Substitutions in a minibinder against a phage-related protein

The target was a phage-related protein from Actinomycetes, and the sequence used may represent a single domain of it.

Target sequence: MGDAWTVIVSPEVADWYRGLKPADRRLVDKMLDMLRALGNQLRMPHSKSLGDGLFELRFSIQQATIAQRITYTFQPQQRIITLTTFRKTKNNERQEVTRARQAKADYEKEIES

Starting binder sequence: MSRREREAERLRRAAARLLAADFGPEVAYSLFEEIEDPAELRSVLRNVREIFGVGRRSAEALQ

Predicted complex (target, then binder):
């Protein structure tokens, strides 16, 4: 009986991933594998709850010069649905959280029918 | 320190050892330090071994 989590990569995250340099892709692969292994047990500083079932995976790319985020939510059967990705800057968190909440709502509406 | 706490710590360190090459020892340990229940740690360690284990990759490599 498998306990590992299934991570579903959204179109936005997939498009962003394809544009990464190889070293950064390897780092993102490791971060997603960490998420597959730990699932809902992943905590700060690597995962932050944004409320209402929304979470962000926290890591850095380009030799730790860019603070990157991937937002995600949980679904039944140990599934993790990624939603958006963004570079964290001084003033963009509120705007990016709002965008991720909309992406979550859109995903949930999509799977209803 | 109780027997349960010692078991949890043993499991955290075992899991962290598997991730240390990828994340460094401090980051690797931090991933597990707040998981208190040994049963949860055993489940996580099984997943970490499956996903990050070098010996498993050698024996179970798929083409």
């Amino acid at each position: 009986m498998g306990d590992a989590w299934t991570v579903i990569v959204s179109p936005e995250v997939a498009d962003w991933y394809r544009g990464l340099k190889p070293a950064d892709r390897r780092l993102v692969d490791k971060m997603l594998d960490m998420l597959r292994a730990l699932g809902n047990q992943l905590r700060m500083p690597h995962s932050k709850s944004l409320g209402d079932g929304l979470f962000e995976l926290r890591f850095s790319i380009q030799q730790a010069t860019i603070a990157q985020r991937i937002t995600y939510t949980f679904q039944p059967q140990q599934r993790i649905i990624t939603l958006t990705t963004f570079r964290k800057t001084k003033n963009n968190e509120r705007q990016e959280v709002t965008r991720a909440r909309q992406a979550k709502a859109d995903y949930e509406k999509e799977i209803e029918s | 320190m109780s027997r349960r706490e010692r078991e949890a710590e043993r499991l955290r360190r075992a899991a962290a050892r598997l991730l240390a090459a990828d994340f460094g020892p401090e980051v690797a340990y931090s991933l597990f330090e707040e998981i208190e229940d040994p049963a949860e740690l055993r489940s996580v360690l099984r997943n970490v071994r499956e996903i990050f284990g070098v010996g498993r990759r050698s024996a179970e490599a798929l083409q």

All structures and substitution effects were predicted by computation, and none was measured experimentally.

In the first step, the predicted binding outcome for F23L, compared with the starting design, was a loss. F23, in the first helix of the binder, had packed against target residues K30, M31 and M34, whereas the leucine variant could not be placed reliably on the target. Leucine is hydrophobic but smaller than phenylalanine, so the site may need the reach or flat face of the ring. The starting design remained the parent, the best design so far and the basis for the next step.

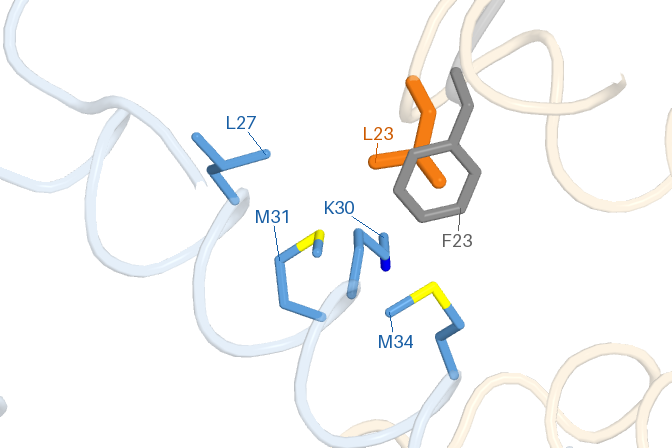
F23L is shown with target residues L27, K30, M31 and M34, with the old side chain in gray, the new one in orange and the target residues in blue. Dashes in these pictures mark polar contacts in a single prediction; a bond that most other predictions lack is treated as absent in the text.

The I51S substitution, in the binder's third helix, reduced predicted affinity for the target. I51 had rested against D33, R36 and A37 on a target helix, and no dependable binding arrangement emerged for the variant. A small, polar serine probably could not cover A37 and the nonpolar portions of its charged neighbors as isoleucine did. I51 was retained.

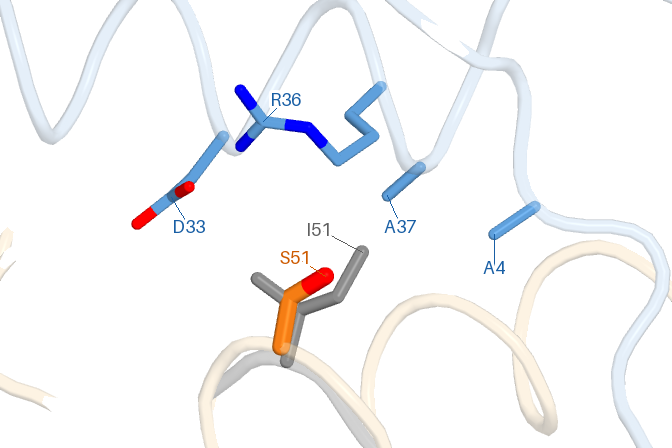
I51S is shown with target residues A4, D33, R36 and A37.

After E60S, the binder was predicted to bind more tightly. E60, in the binder's C-terminal loop, had made no consistent contact with the target, and S60 only grazed target R36, so the contacts did little to explain the gain. One possibility was that removing a negative charge helped the loop settle near the acidic target residue D29. E60S was carried forward.

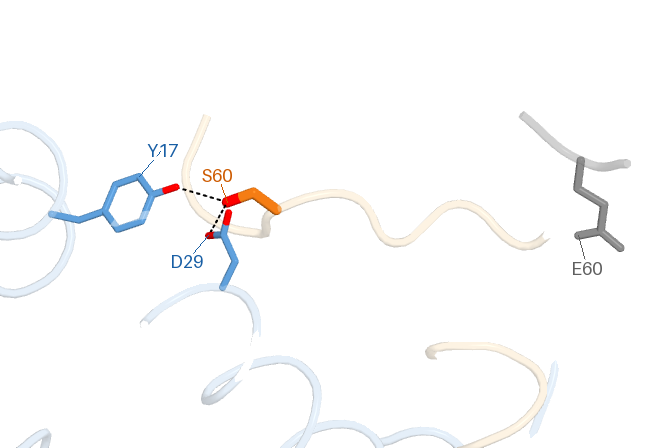
E60S is shown with target residues Y17 and D29, with the old binder superimposed on the new pose.

The next step, L62F, was a computed improvement. In the same loop, L62 had contacted target V9, Y17 and L32. Phenylalanine kept these contacts and also reached target V13, A14 and V28. These residues form a largely nonpolar patch, which the larger aromatic side chain appeared to fill more completely. The new parent carried E60S/L62F.

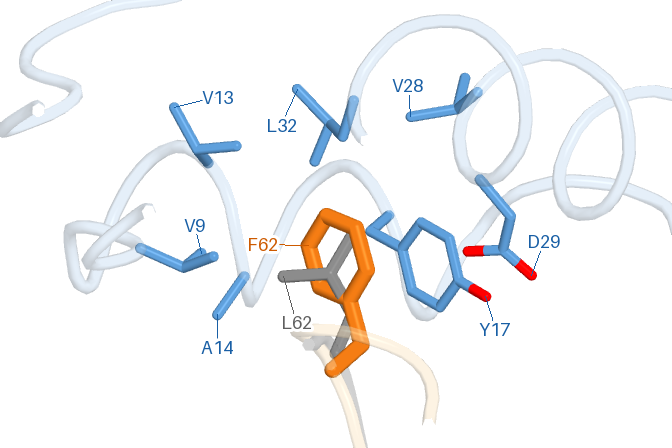
L62F is shown with target residues V9, V13, A14, Y17, V28, D29 and L32.

Relative to this parent, the predicted outcome for F23D was a large loss. The ring of F23 had lain against target K30 and M34, and the position of the variant on the target was uncertain. Although aspartate could in principle pair with a lysine, it offers little surface to a methionine or to the lysine's hydrocarbon chain. Together with F23L, this suggested that the site depended on broad nonpolar packing. The substitution was dropped.

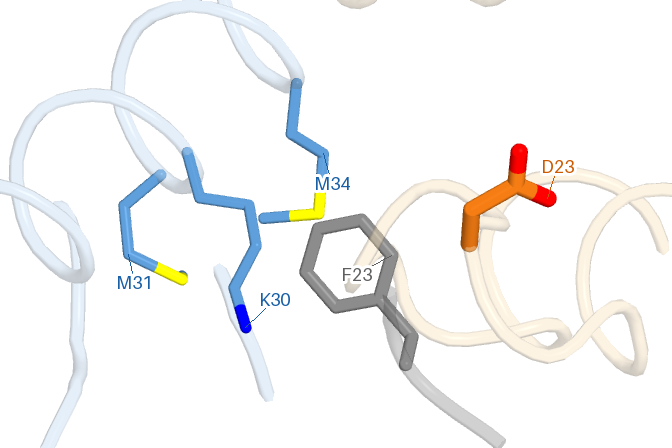
F23D is shown with target residues K30, M31 and M34, with the variant superimposed on the parent's pose.

The F52N substitution sharply reduced modelled affinity. F52, in the binder's third helix, had packed against target D33 and M34, while N52 formed no lasting contact. Binder residues F23, L31 and F52 all met target M34 in the starting design, and a short polar amide probably left a gap in this hydrophobic cluster. The parent kept F52.

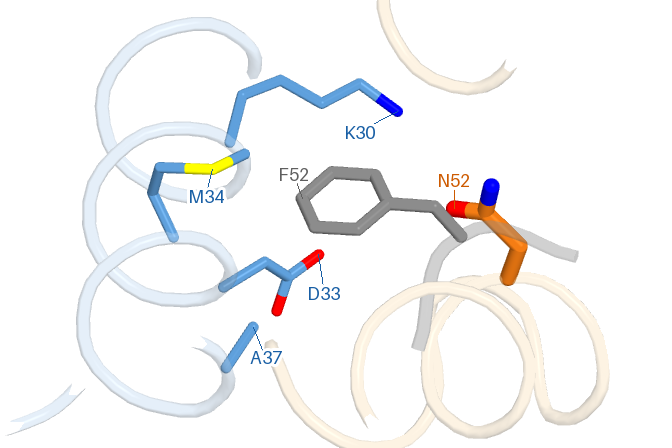
F52N is shown with target residues K30, D33, M34 and A37.

After I35Y/E40K/N47L, the binder was expected to bind much more loosely. In the parent, loop residue I35 had packed against target Q41, which E40 of the third helix touched lightly. Binder N47 had lain against target D3, A4 and A37 and formed hydrogen bonds to their backbone. The variant gave no trustworthy complex. A leucine side chain cannot make those bonds, which was a plausible cause, although the substitutions were not tested separately. None was kept.

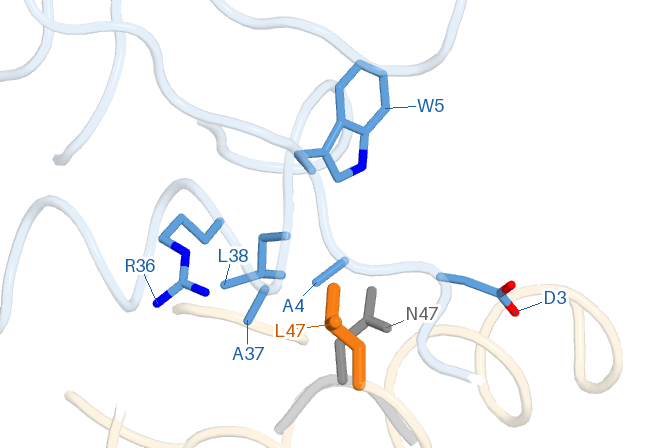
N47L is shown with target residues D3, A4, W5, R36, A37 and L38, with the variant superimposed on the parent's pose.

E40T amounted to a large predicted improvement. Where E40 had only brushed target Q41, T40 packed against it, and binder L31 gained a contact with target L38. The short, uncharged, branched side chain may have allowed this part of the binder to sit more snugly than the long, charged glutamate did. The parent became E40T/E60S/L62F.

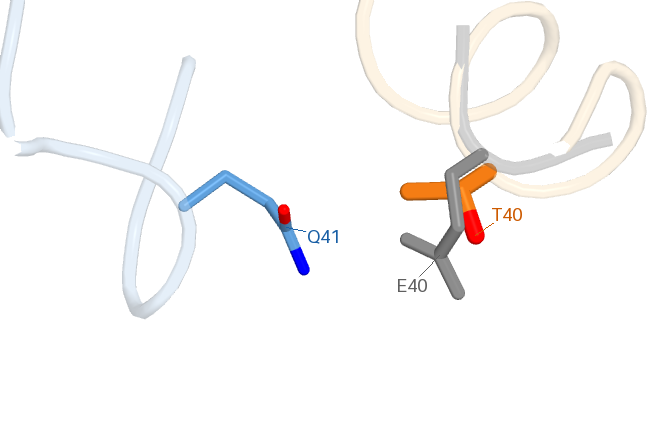
E40T is shown with target residue Q41.

The computed binding outcome for L31K/N47D/S60D, against the updated parent, was a large loss. L31, in the binder's second helix, had contacted target M34, L38 and H46. Binder N47 had bonded to the backbone of target D3, A4 and A37, and S60 in this parent formed a hydrogen bond with target D29. The variant could not be positioned with confidence, but each new charge was a possible liability. Lysine entered a mostly hydrophobic site, D47 lacked the amide that donates hydrogen bonds, and D60 could repel target D29. Their shares of the loss were unresolved, and the parent was unchanged.

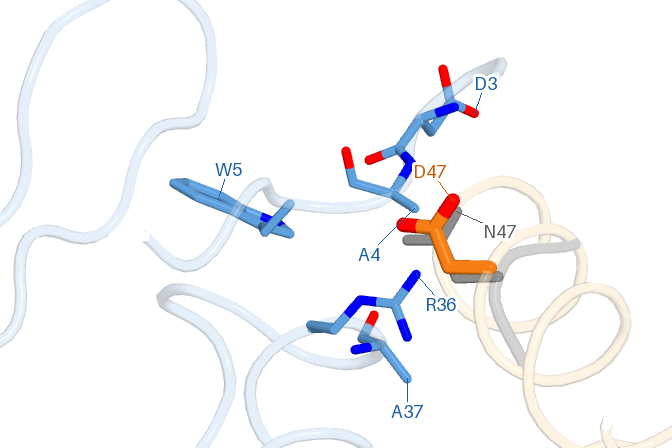
N47D is shown with target residues D3, A4, W5, R36 and A37, with the variant superimposed on the parent's pose.

The I35T/N47A/F62L substitutions greatly lowered predicted affinity. All three shortened a side chain that touched the target: I35 at target Q41, N47 at target D3, A4 and A37, and F62 at the nonpolar patch around target Y17. No reliable contacts could be assigned to the variant. F62L reversed an earlier favorable step and probably contributed, while alanine removed the hydrogen-bonding group at position 47, but the loss could not be attributed to any one change. The set was discarded.

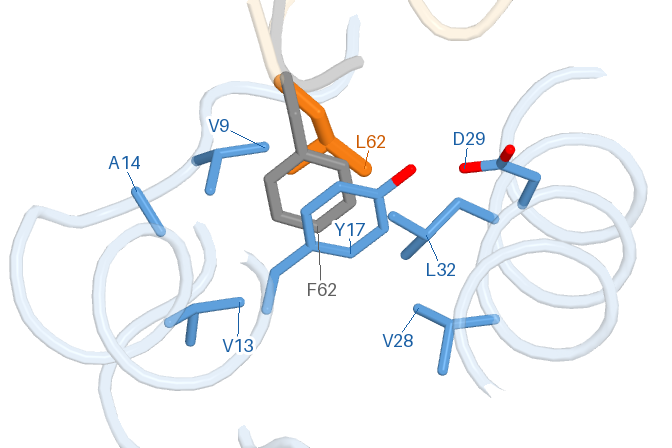
F62L is shown with target residues V9, V13, A14, Y17, V28, D29 and L32.

After I51T, the binder was predicted to bind more loosely. T51 kept the contact with target D33 but lost those that isoleucine had made with R36 and A37. Binder L31 and V44 also lost their packing against target L38. Threonine is branched like isoleucine but smaller and more polar, so this result, like that for I51S, pointed to a need for nonpolar bulk. I51 stayed in the parent.

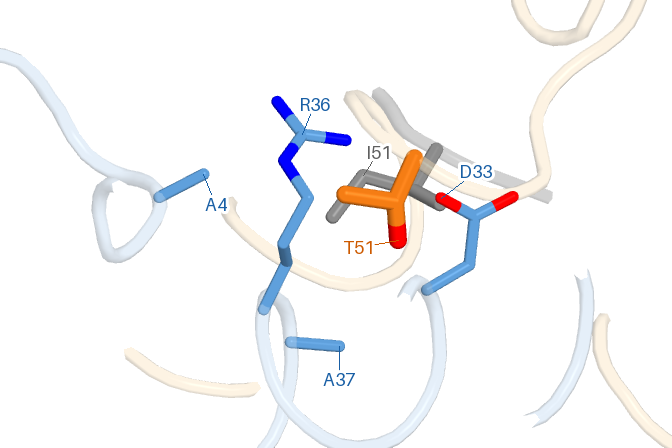
I51T is shown with target residues A4, D33, R36 and A37.

V27Q was a neutral change in the predictions. V27, in the binder's second helix, had made only marginal contact with target H46, and glutamine found no stable partner. The position appeared to lie at the edge of the interface, where neither side chain contributed much. The substitution was not carried forward.

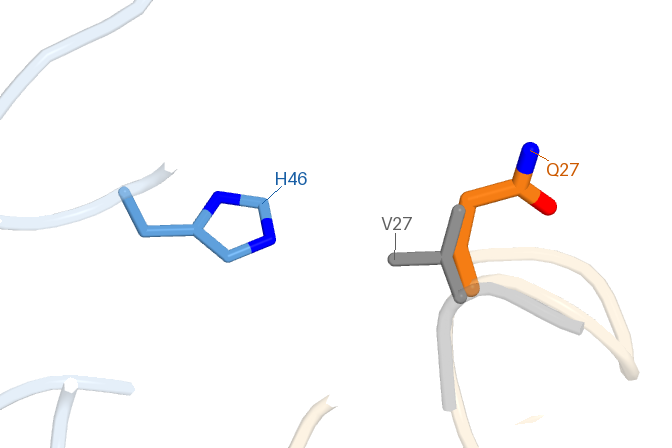
V27Q is shown with target residue H46.

For N47Y/I51Y/F62R, the modelled binding outcome relative to the parent was a large loss. The substitutions replaced the amide that bonded to the target backbone, the isoleucine on target D33, R36 and A37, and the ring on the nonpolar patch. How the variant would sit on the target was unclear. Two tyrosines a helical turn apart may have crowded the interface, and a charged arginine would be expected to suit the patch poorly, but neither effect was isolated. The parent was retained.

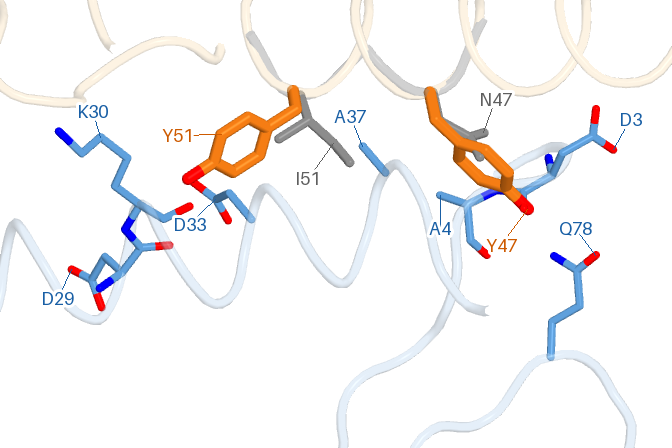
N47Y/I51Y is shown with target residues D3, A4, D29, K30, D33, A37 and Q78, with the variant superimposed on the parent's pose.

The A59T substitution was neutral with respect to predicted affinity. A59, in the binder's C-terminal loop, had skimmed target D33 and R36, and T59 had no persistent contact. Those slight contacts were apparently dispensable, and the parent kept A59.

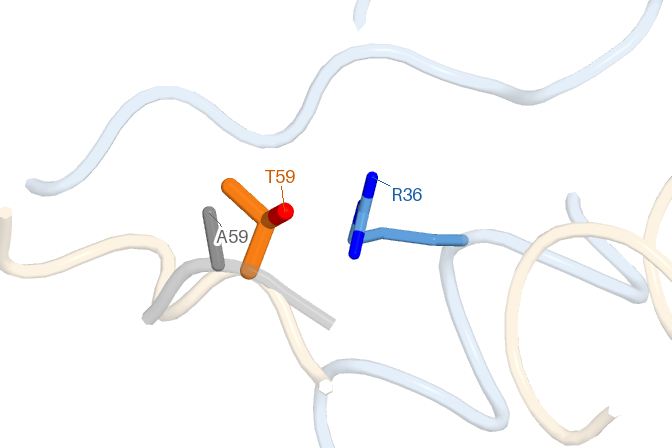
A59T is shown with target residue R36.

After L31R/E34D/A61L, binding was computed to be much looser. R31 retained contacts with target M34 and H46 and added a hydrogen bond to H46, but it no longer reached target L38. In the binder loop after the second helix, D34 lost the faint contact that E34 had made with target R43. Binder A61 had lightly touched target V7, V9 and L32, whereas L61 packed against target L32 and R36, and the adjacent F62 lost target V28. A charge beside the hydrophobic cluster or a shift of the F62 ring may have outweighed the new contacts. None of the substitutions was adopted.

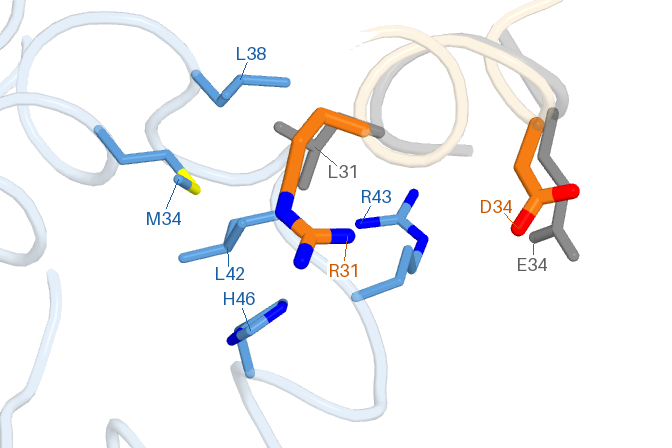
L31R/E34D is shown with target residues M34, L38, L42, R43 and H46.

Taken together, D22S/F32L/A61I was a predicted improvement. In the binder's first helix, S22 preserved the packing and backbone hydrogen bond that D22 had made with target K30. In the second helix, F32L reduced packing against target L38 to a light touch, and binder L31 also lost contact with that residue. I61, however, packed against target V7, L32 and R36, where alanine had scarcely reached the surface. This added packing beside F62 was the most apparent explanation, although no variant tested A61I alone. All three substitutions entered the parent.

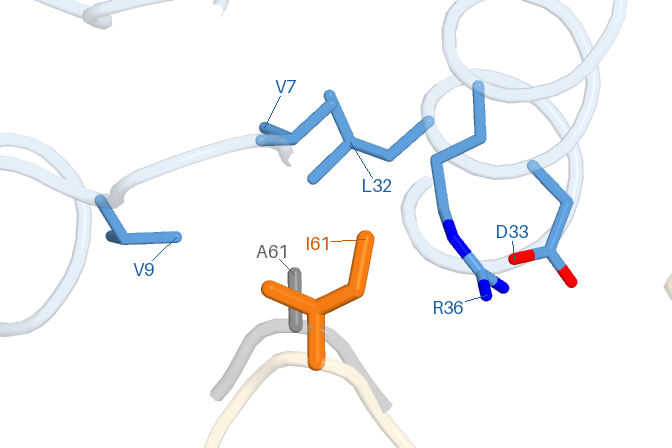
A61I is shown with target residues V7, V9, L32, D33 and R36.

With that parent as the point of comparison, the predicted outcome for I51R was a loss. R51 formed a salt bridge with target D33 and still packed against D33 and R36, but it lost target A37 and brought a positive charge close to that of R36. Elsewhere, binder S58 gained packing with target D29 and a hydrogen bond to D33, and binder I61 exchanged target V7 for Y17. Binder N47 lost both its hydrogen bond and its packing with target A4. Charge repulsion and the disturbed fit probably cost more than the new interactions supplied, consistent with a site better suited to a medium-sized nonpolar residue. I51 was kept.

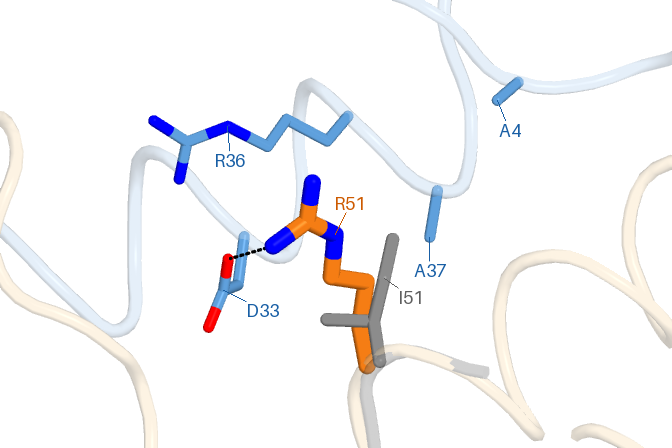
I51R is shown with target residues A4, D33, R36 and A37.

The S22T substitution left computed affinity essentially unchanged. T22 still packed against target K30 but lacked the backbone hydrogen bond seen with serine. Either that bond contributed little or the added methyl group compensated for it. The parent retained S22.

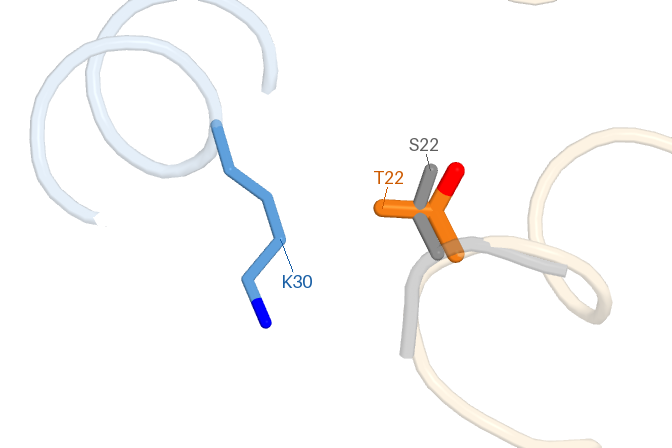
S22T is shown with target residue K30.

The highest-ranked design in the series carried D22S/F32L/E40T/E60S/A61I/L62F. It was predicted to bind far better than the starting design, and its interface was modelled with confidence.

Final binder sequence: MSRREREAERLRRAAARLLAASFGPEVAYSLLEEIEDPATLRSVLRNVREIFGVGRRSASIFQ

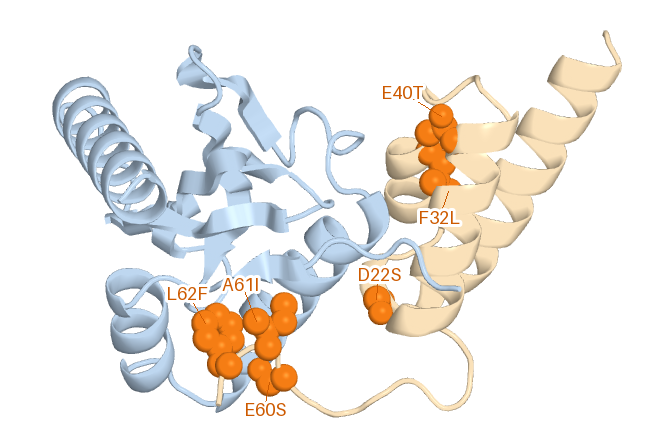
The whole final complex is shown with the target in pale blue, the binder in pale orange and the side chains that differ from the start as orange spheres.

Overall, the predictions favored a binder that covered the target helix spanning V28 to L38 with hydrophobic side chains. Phenylalanines at binder positions 23 and 52 were preferred around target M34, accompanied by L31, and isoleucine at position 51 ranked above serine, threonine and arginine against target D33, R36 and A37. In the C-terminal loop, an aromatic ring at position 62 suited the patch formed by target V9, V13, A14, Y17, V28 and L32, with I61 extending the packing. Small, uncharged polar residues were favored over glutamate at binder positions 40 and 60. In the final model, T40 joined I35 against target Q41, S60 formed hydrogen bonds with target Y17 and D29, and N47 bonded to the backbone of target D3, A4 and A37.

The predictions disfavored smaller or more polar side chains at binder positions 23, 51 and 52, and a charge at 51 even when it formed a salt bridge. Variants that replaced N47 or placed a positive charge at 31 or 62 also ranked poorly, although that evidence, like the support for I61, came only from combined substitutions. Binder positions 22, 27 and 59 tolerated the single substitutions tested without a predicted gain.